# Refining a nanobody against a bacterial DUF4258 domain-containing protein

Target, a bacterial DUF4258 domain-containing protein (possibly a single domain of it): MKSGMSREQVRSILRNPDLSTVAVLPKSPFFGPQESLVHFLKPGTSFEEWQYTDGGTIYLVWFCGAKEEPRESWRVVTKFSYPKGVVF

Starting nanobody (VHH): QVQLQESGGGLVQAGGSLRLSCKASGITVSENWMTWYRQAPGKERELVALITLLGRTPTVDSVKGRFTISRDNVQNTVYLEMNNLKPEDTAVYYCNARDVREDKDYWGQGTQVTVSS

This is the structural model for those sequences.
């Protein structure tokens, strides 16, 4: 499992996310920025996604932890950004 | 050491076509996000095409389907096929690789594309 920033660390650097979603990584094939997670997570793994929009760019931060960990302890897996003009 | 080398730029008349290449070493193009950006003088760098980790090519509104990205996993090379070129496509074109495991971006040195009217 890749360790990274805590939720609190991300909030202090950025801000509260504009959107927060908990989702499950689907089986391939699928289509979207969440493809960034395929090297880190198995299909069926839960993750939390924070979304920010700034200056026409969408920023995504993904959190995950061990199965037994409370969500509050999850840490950044990776991040991705793309301009709004990219349609998945 | 990761290196990206763009080639294939040049001067072309409006309505013409070019194919750019990005040869990668030290990183595998089939395992990472590969992206083409462009930057015209006085403008911010702009994404114009990307190919996802799973090999998909999302639509990029700014080029309205005129640009096609592809990759050759054997040659470890990414291509940008540009069709129906317009003077506003004049820019330096950069290849980018996003290594999601190391949380790093790698950039080539760029290749100039000039579209005359």
């Amino acid at each position: 499992m890749k360790s990274g920033m805590s939720r609190e660390q991300v909030r202090s650097i950025l801000r509260n996310p504009d959107l927060s979603t908990v989702a499950v990584l689907p089986k391939s094939p699928f289509f979207g920025p969440q493809e960034s997670l395929v090297h880190f997570l198995k299909p069926g793994t839960s993750f939390e996604e924070w979304q920010y929009t700034d200056g026409g760019t969408i920023y995504l931060v993904w959190f995950c932890g061990a199965k037994e960990e409370p969500r509050e302890s999850w840490r950044v897996v990776t991040k991705f950004s793309y301009p709004k003009g990219v349609v998945f | 050491q990761v290196q990206l080398q763009e080639s294939g730029g040049g001067l072309v008349q409006a309505g013409g076509s070019l194919r750019l290449s990005c040869k990668a070493s030290g990183i595998t193009v089939s395992e990472n996000w590969m992206t083409w950006y462009r930057q015209a003088p006085g403008k911010e760098r702009e994404l114009v095409a990307l190919i996802t980790l799973l090999g998909r090519t999302p639509t990029v509104d700014s080029v309205k389907g005129r640009f096609t990205i592809s990759r050759d996993n054997v040659q470890n090379t990414v291509y940008l096929e540009m069709n129906n070129l317009k003077p506003e496509d004049t820019a330096v074109y950069y290849c980018n690789a996003r290594d999601v495991r190391e949380d790093k971006d790698y950039w080539g040195q760029g290749t100039q594309v000039t579209v005359s009217s």

Residues are numbered sequentially along each chain, without an antibody numbering scheme. All structures and binding outcomes here are computer predictions, and none has been measured.

The site on the target has two parts. One runs from S28 to F40 and includes an aromatic loop (F30, F31), helical residues (P33, E35, S36, V38) and H39 just beyond them. The other is a strand carrying K79, F80 and P83, followed by the largely hydrophobic tail G85 to F88.

The binder's W33, in CDR1, bridges the two parts. CDR2 spans them as well, meeting target E35 at one end and the tail at the other, where framework residues L47 and D61 also make contact. CDR3 reaches target H39, F40 and K79. Each round makes one mutation in the reference, meaning the best design so far, and compares the variant with it.

## CDR2 and the CDR1 tryptophan

Round 1 tests T52Y. With this mutation in place, predicted binding falls. In the reference, binder T52 lies against target E35 and forms a hydrogen bond with it. The variant cannot be placed reliably on the target, so its contacts are unknown. Tyrosine keeps a hydroxyl but carries it at the end of a large ring, probably too far out to serve the same purpose.

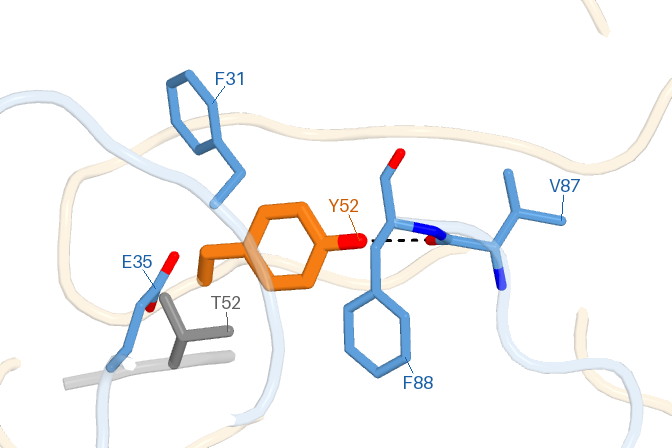
Close-up of T52Y, with the old side chain in gray, the new one in orange, and target F31, E35, V87 and F88 in blue. Dashes in these pictures mark polar contacts in a single prediction; the text goes by what most predictions agree on, which may be fewer bonds.

The T59Y variant of round 2 is expected to show weaker binding than the reference. Binder T59 pairs with target V87 through a hydrogen bond between their backbones. Tyrosine could in principle make that bond too, and the variant gives no trustworthy structure of the complex, so the contacts leave this loss unexplained.

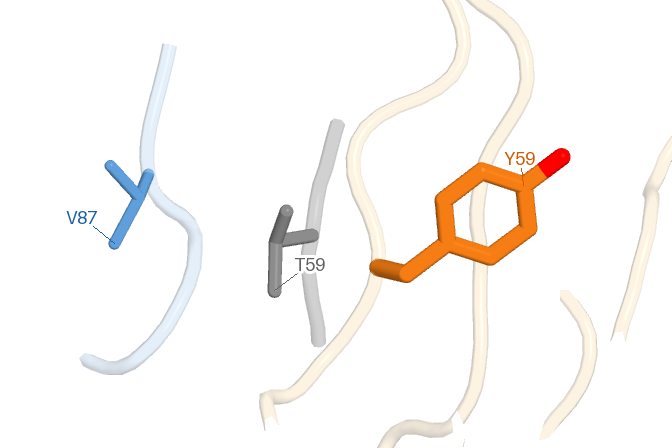
The T59Y mutation beside target V87.

In the W33L variant of round 3, modelled recognition of the target is poorer than in the reference. Binder W33 rests against target P33, F80 and F88 and hydrogen bonds to S36. How the variant would sit is uncertain, but leucine has neither the broad ring nor the NH donor of tryptophan. Hydrophobic character alone seems insufficient here.

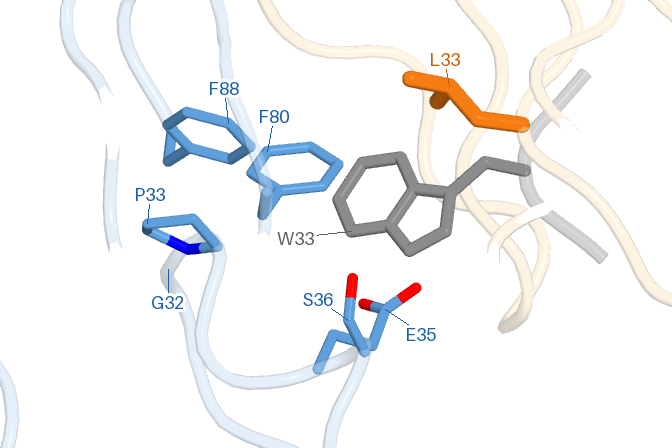
W33L among target G32, P33, E35, S36, F80 and F88.

If the binder is given T52I, as in round 4, it is predicted to bind the target worse. Isoleucine branches at the beta carbon as threonine does, but it is larger and lacks a hydroxyl for target E35. No dependable arrangement emerges for this complex. A plausible cost is a nonpolar group placed against a carboxylate that has lost its partner.

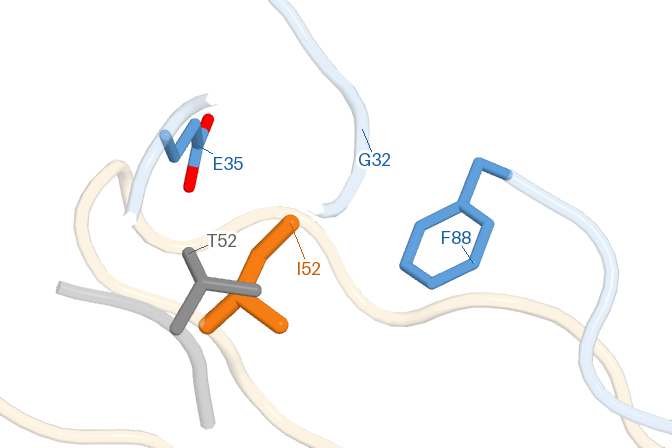
T52I with target G32, E35 and F88.

Round 5 introduces L50S, and with it computed binding falls. Binder L50 makes a hydrophobic contact with target V86, while the variant's position on the target is unresolved. Small, polar serine would presumably leave that part of the tail poorly covered. The starting design remains the reference.

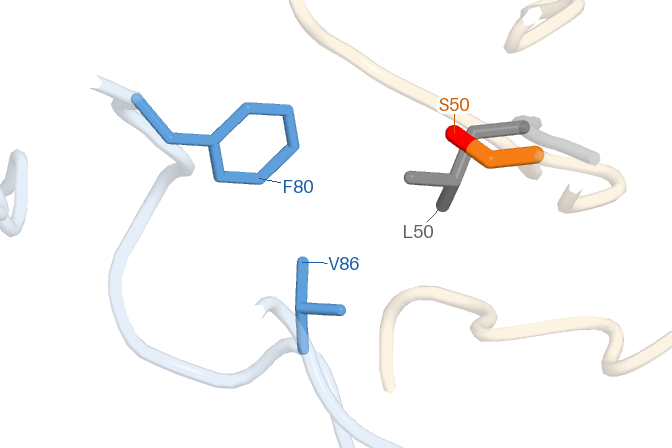
L50S near target F80 and V86.

## The CDR2 tip at the helix and aromatic loop

The L54F variant of round 6 is expected to show far stronger binding than the reference. Binder L54 touches target F30 and E35, and its backbone hydrogen bonds to E35. Phenylalanine keeps all of this and also reaches target S28, P29 and V38. Nearby, binder T52 gains contact with target F31, and the backbone of binder L53 gains a hydrogen bond to target E35.

The larger ring appears to fill a surface between loop and helix that leucine only partly covers, seating CDR2 more closely around the glutamate. L54F is carried forward into the new reference.

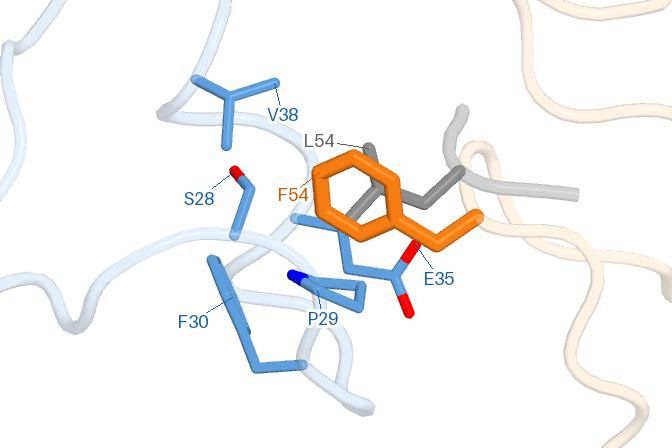
L54F with target S28, P29, F30, E35 and V38.

In round 7, the L53Y variant has poorer predicted recognition of the target than the reference. Like leucine, tyrosine contacts target H39 and keeps the backbone bond to E35, and it adds contact with V38. Binder W33, however, now touches target E35 and loses its hydrogen bond to target S36. The extra bulk may disturb the neighbouring fit by more than the new contacts repay.

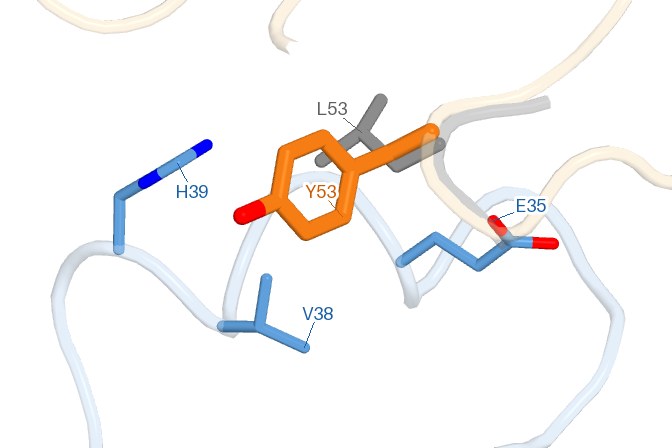
L53Y beside target E35, V38 and H39.

If the binder is given R56L in round 8, it is expected to bind the target about as well as before. Binder R56 lies against target F31, and leucine touches both F31 and F88. Meanwhile target F31 gains contact with binder F54 but loses it with binder T52 and P58. These exchanges seem to cancel, and the positive charge appears dispensable. The reference keeps R56.

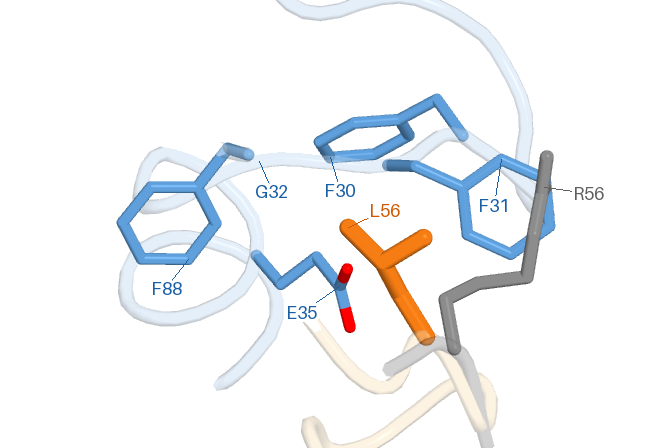
R56L with target F30, F31, G32, E35 and F88.

With L53F in place in round 9, predicted binding falls. The ring lies against target E35 and V38, but the position gives up its contact with target H39 and its backbone hydrogen bond to E35. Both aromatic replacements thus cost a hydrogen bond, which suggests that a ring fits awkwardly here even though one suits the very next position.

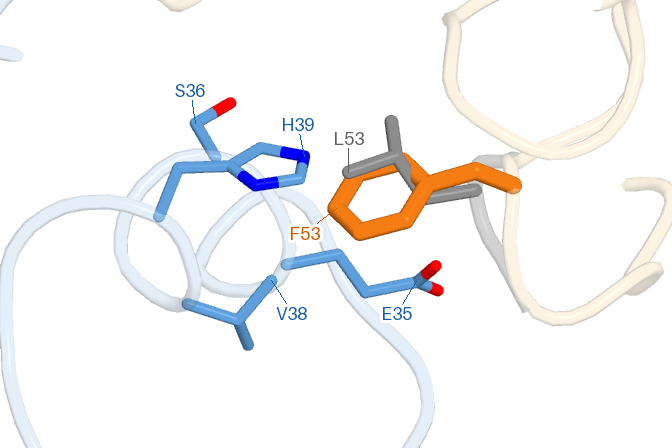
L53F alongside target E35, S36, V38 and H39.

The T52S variant of round 10 is predicted to show stronger binding than the reference. Serine retains threonine's hydrogen bond to target E35 and its contact with target F31, but no longer presses against the glutamate. Binder W33 also gains contact with target G32. Removing the methyl group probably relieves crowding while preserving the useful hydroxyl. The reference becomes T52S/L54F.

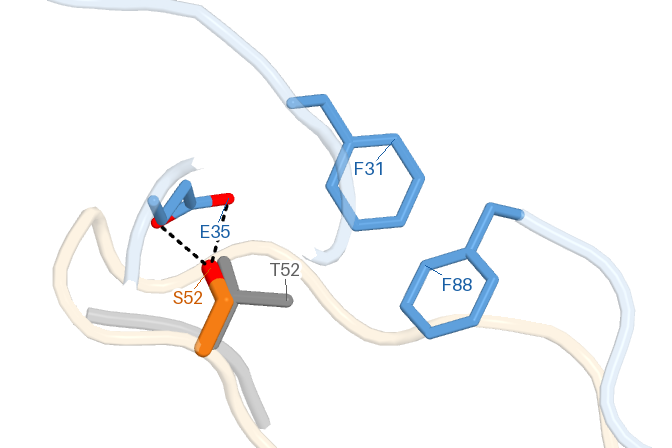
T52S with target F31, E35 and F88.

In the S52V variant of round 11, computed recognition of the target is far poorer than in the reference. Binder S52 touches target F31 and hydrogen bonds to E35, whereas the valine variant yields no reliable complex. Valine restores the branch and removes the hydroxyl. Taken with tyrosine, isoleucine and threonine, it implies that this position needs a hydrogen bond donor with as little bulk as possible.

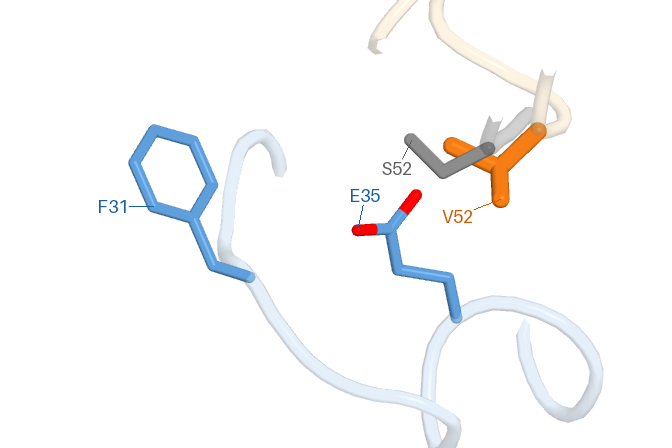
S52V next to target F31 and E35.

If the binder is given R56G in round 12, it is predicted to bind the target better. Arginine rests against target F31, which glycine only grazes, so added contact cannot explain the gain. Glycine may let the CDR2 turn take a more comfortable backbone shape, a freedom that neither arginine nor leucine offers. The reference becomes T52S/L54F/R56G.

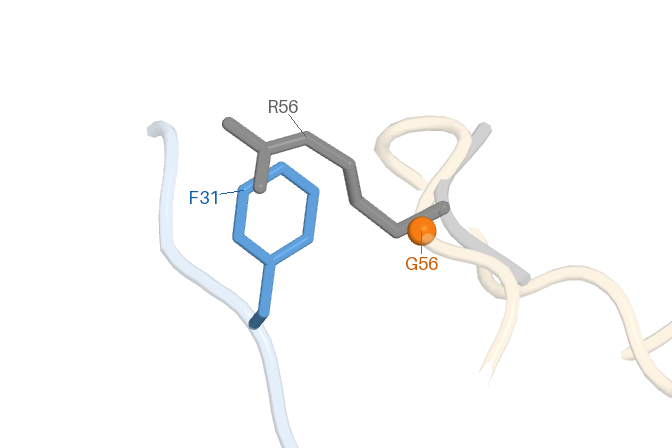
R56G beside target F31.

Round 13 tests G55D, and with it modelled binding falls. Neither glycine nor aspartate makes a lasting contact with the target from this position, so the cause is not evident at the interface. The turn may depend on glycine's flexibility, or a negative charge may be unwelcome on a loop that binds target E35.

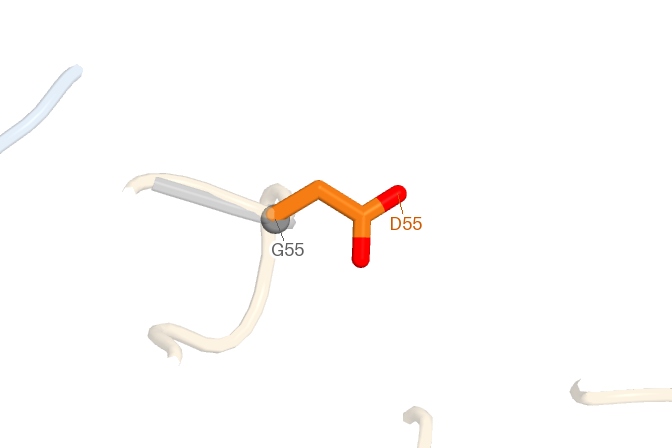
Close-up of G55D, with no target residue near enough to be drawn.

The G56D variant of round 14 is expected to show far weaker binding than the reference. Binder G56 only brushes target F31, and with aspartate there the complex has no well-defined arrangement. Loss of glycine may be only part of the cause, since arginine and leucine were both accommodated in an earlier reference. A short, charged side chain is probably ill suited to the target's aromatic loop and may be repelled by target E35.

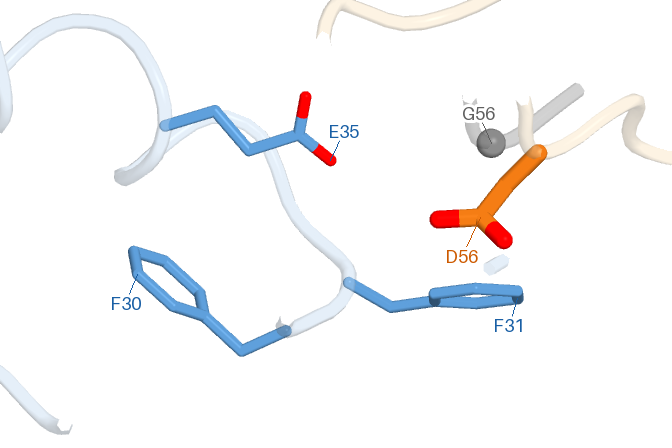
G56D with target F30, F31 and E35.

## CDR2 contacts at the target's tail and H39

In the P58S variant of round 15, predicted recognition of the target is about equal to that of the reference. Binder P58 sits against target V86 and F88, whereas serine hydrogen bonds to the backbone of target V87. Binder L50 and S52 pick up contact with target F31, and binder R98 bonds to the backbone of target K79.

In exchange, the backbone bond from binder T59 to target V87 disappears, and binder D61 loses both its backbone bond and its packing with target G85. One set of interactions apparently replaces another of similar worth, and the reference keeps P58.

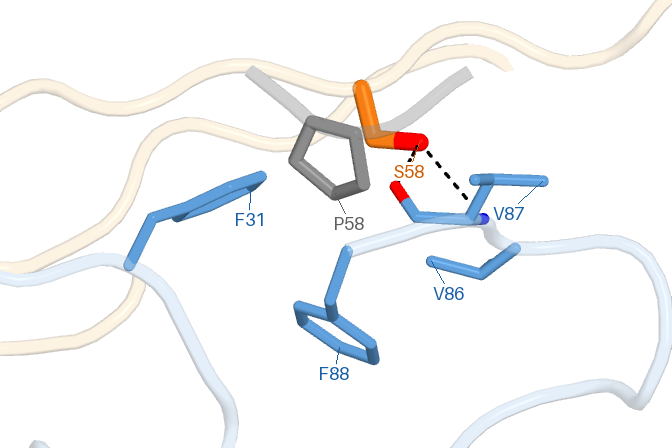
P58S with target F31, V86, V87 and F88.

If the binder is given L53Q in round 16, it is expected to bind the target far worse. In the current reference, binder L53 lies against target E35 and bonds to it through its own backbone. Glutamine keeps the packing but bonds instead to the backbone of E35, and it also touches and hydrogen bonds to target H39. Binder W33 gains contact with target E35.

These contacts do not readily explain so large a loss. Possibly the new bonds fail to repay the lost backbone bond and the cost of taking a flexible amide out of water. The reference keeps L53.

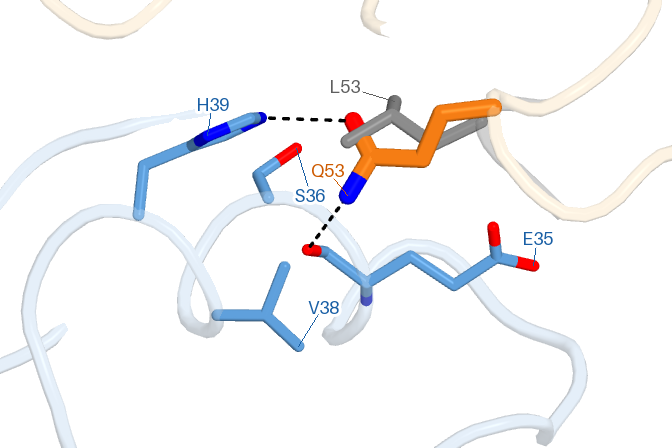
L53Q among target E35, S36, V38 and H39.

## The whole interface

The best design is T52S/L54F/R56G. It is predicted to bind far better than the starting nanobody, and its interface is modelled with confidence.

Final sequence: QVQLQESGGGLVQAGGSLRLSCKASGITVSENWMTWYRQAPGKERELVALISLFGGTPTVDSVKGRFTISRDNVQNTVYLEMNNLKPEDTAVYYCNARDVREDKDYWGQGTQVTVSS

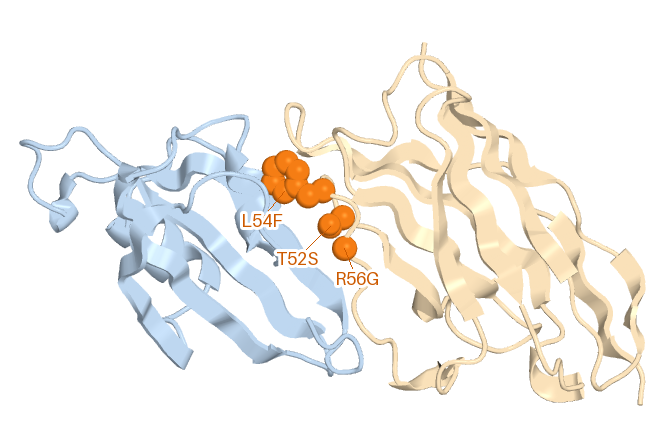
The whole final complex, with the target in pale blue, the binder in pale orange, and the side chains changed by T52S/L54F/R56G as orange spheres.

The predictions favor a binder whose CDR2 fits closely around target E35, with hydrogen bonds from a small hydroxyl side chain at position 52 and from the backbone at 53 and 54. Serine is the best residue tried at 52, and leucine the best at 53. At 54, phenylalanine brings the largest predicted gain, spanning target S28, P29, F30 and V38. Glycine is preferred at binder positions 55 and 56, probably for the shape it allows the turn.

Beyond that loop tip, the predictions favor keeping binder W33 as the aromatic bridge across the site, hydrophobic L50 against the tail, and threonine at 59, where the backbone pairs with target V87. Binder position 58 accepts proline or serine. Binder E31, V100 and R101 meet target H39, binder D103 forms a salt bridge with target K79, and binder L47 and D61 contact the tail, but the preferences of these positions are untested.

The changes to avoid, on these predictions, are bulky or nonpolar residues at binder position 52, aromatic rings or glutamine at 53, aspartate at 55 or 56, tyrosine at 59, and the smaller replacements W33L and L50S. Added contacts are no guarantee of a better design: this target appears to reward more bulk at position 54 and less at 52 and 56.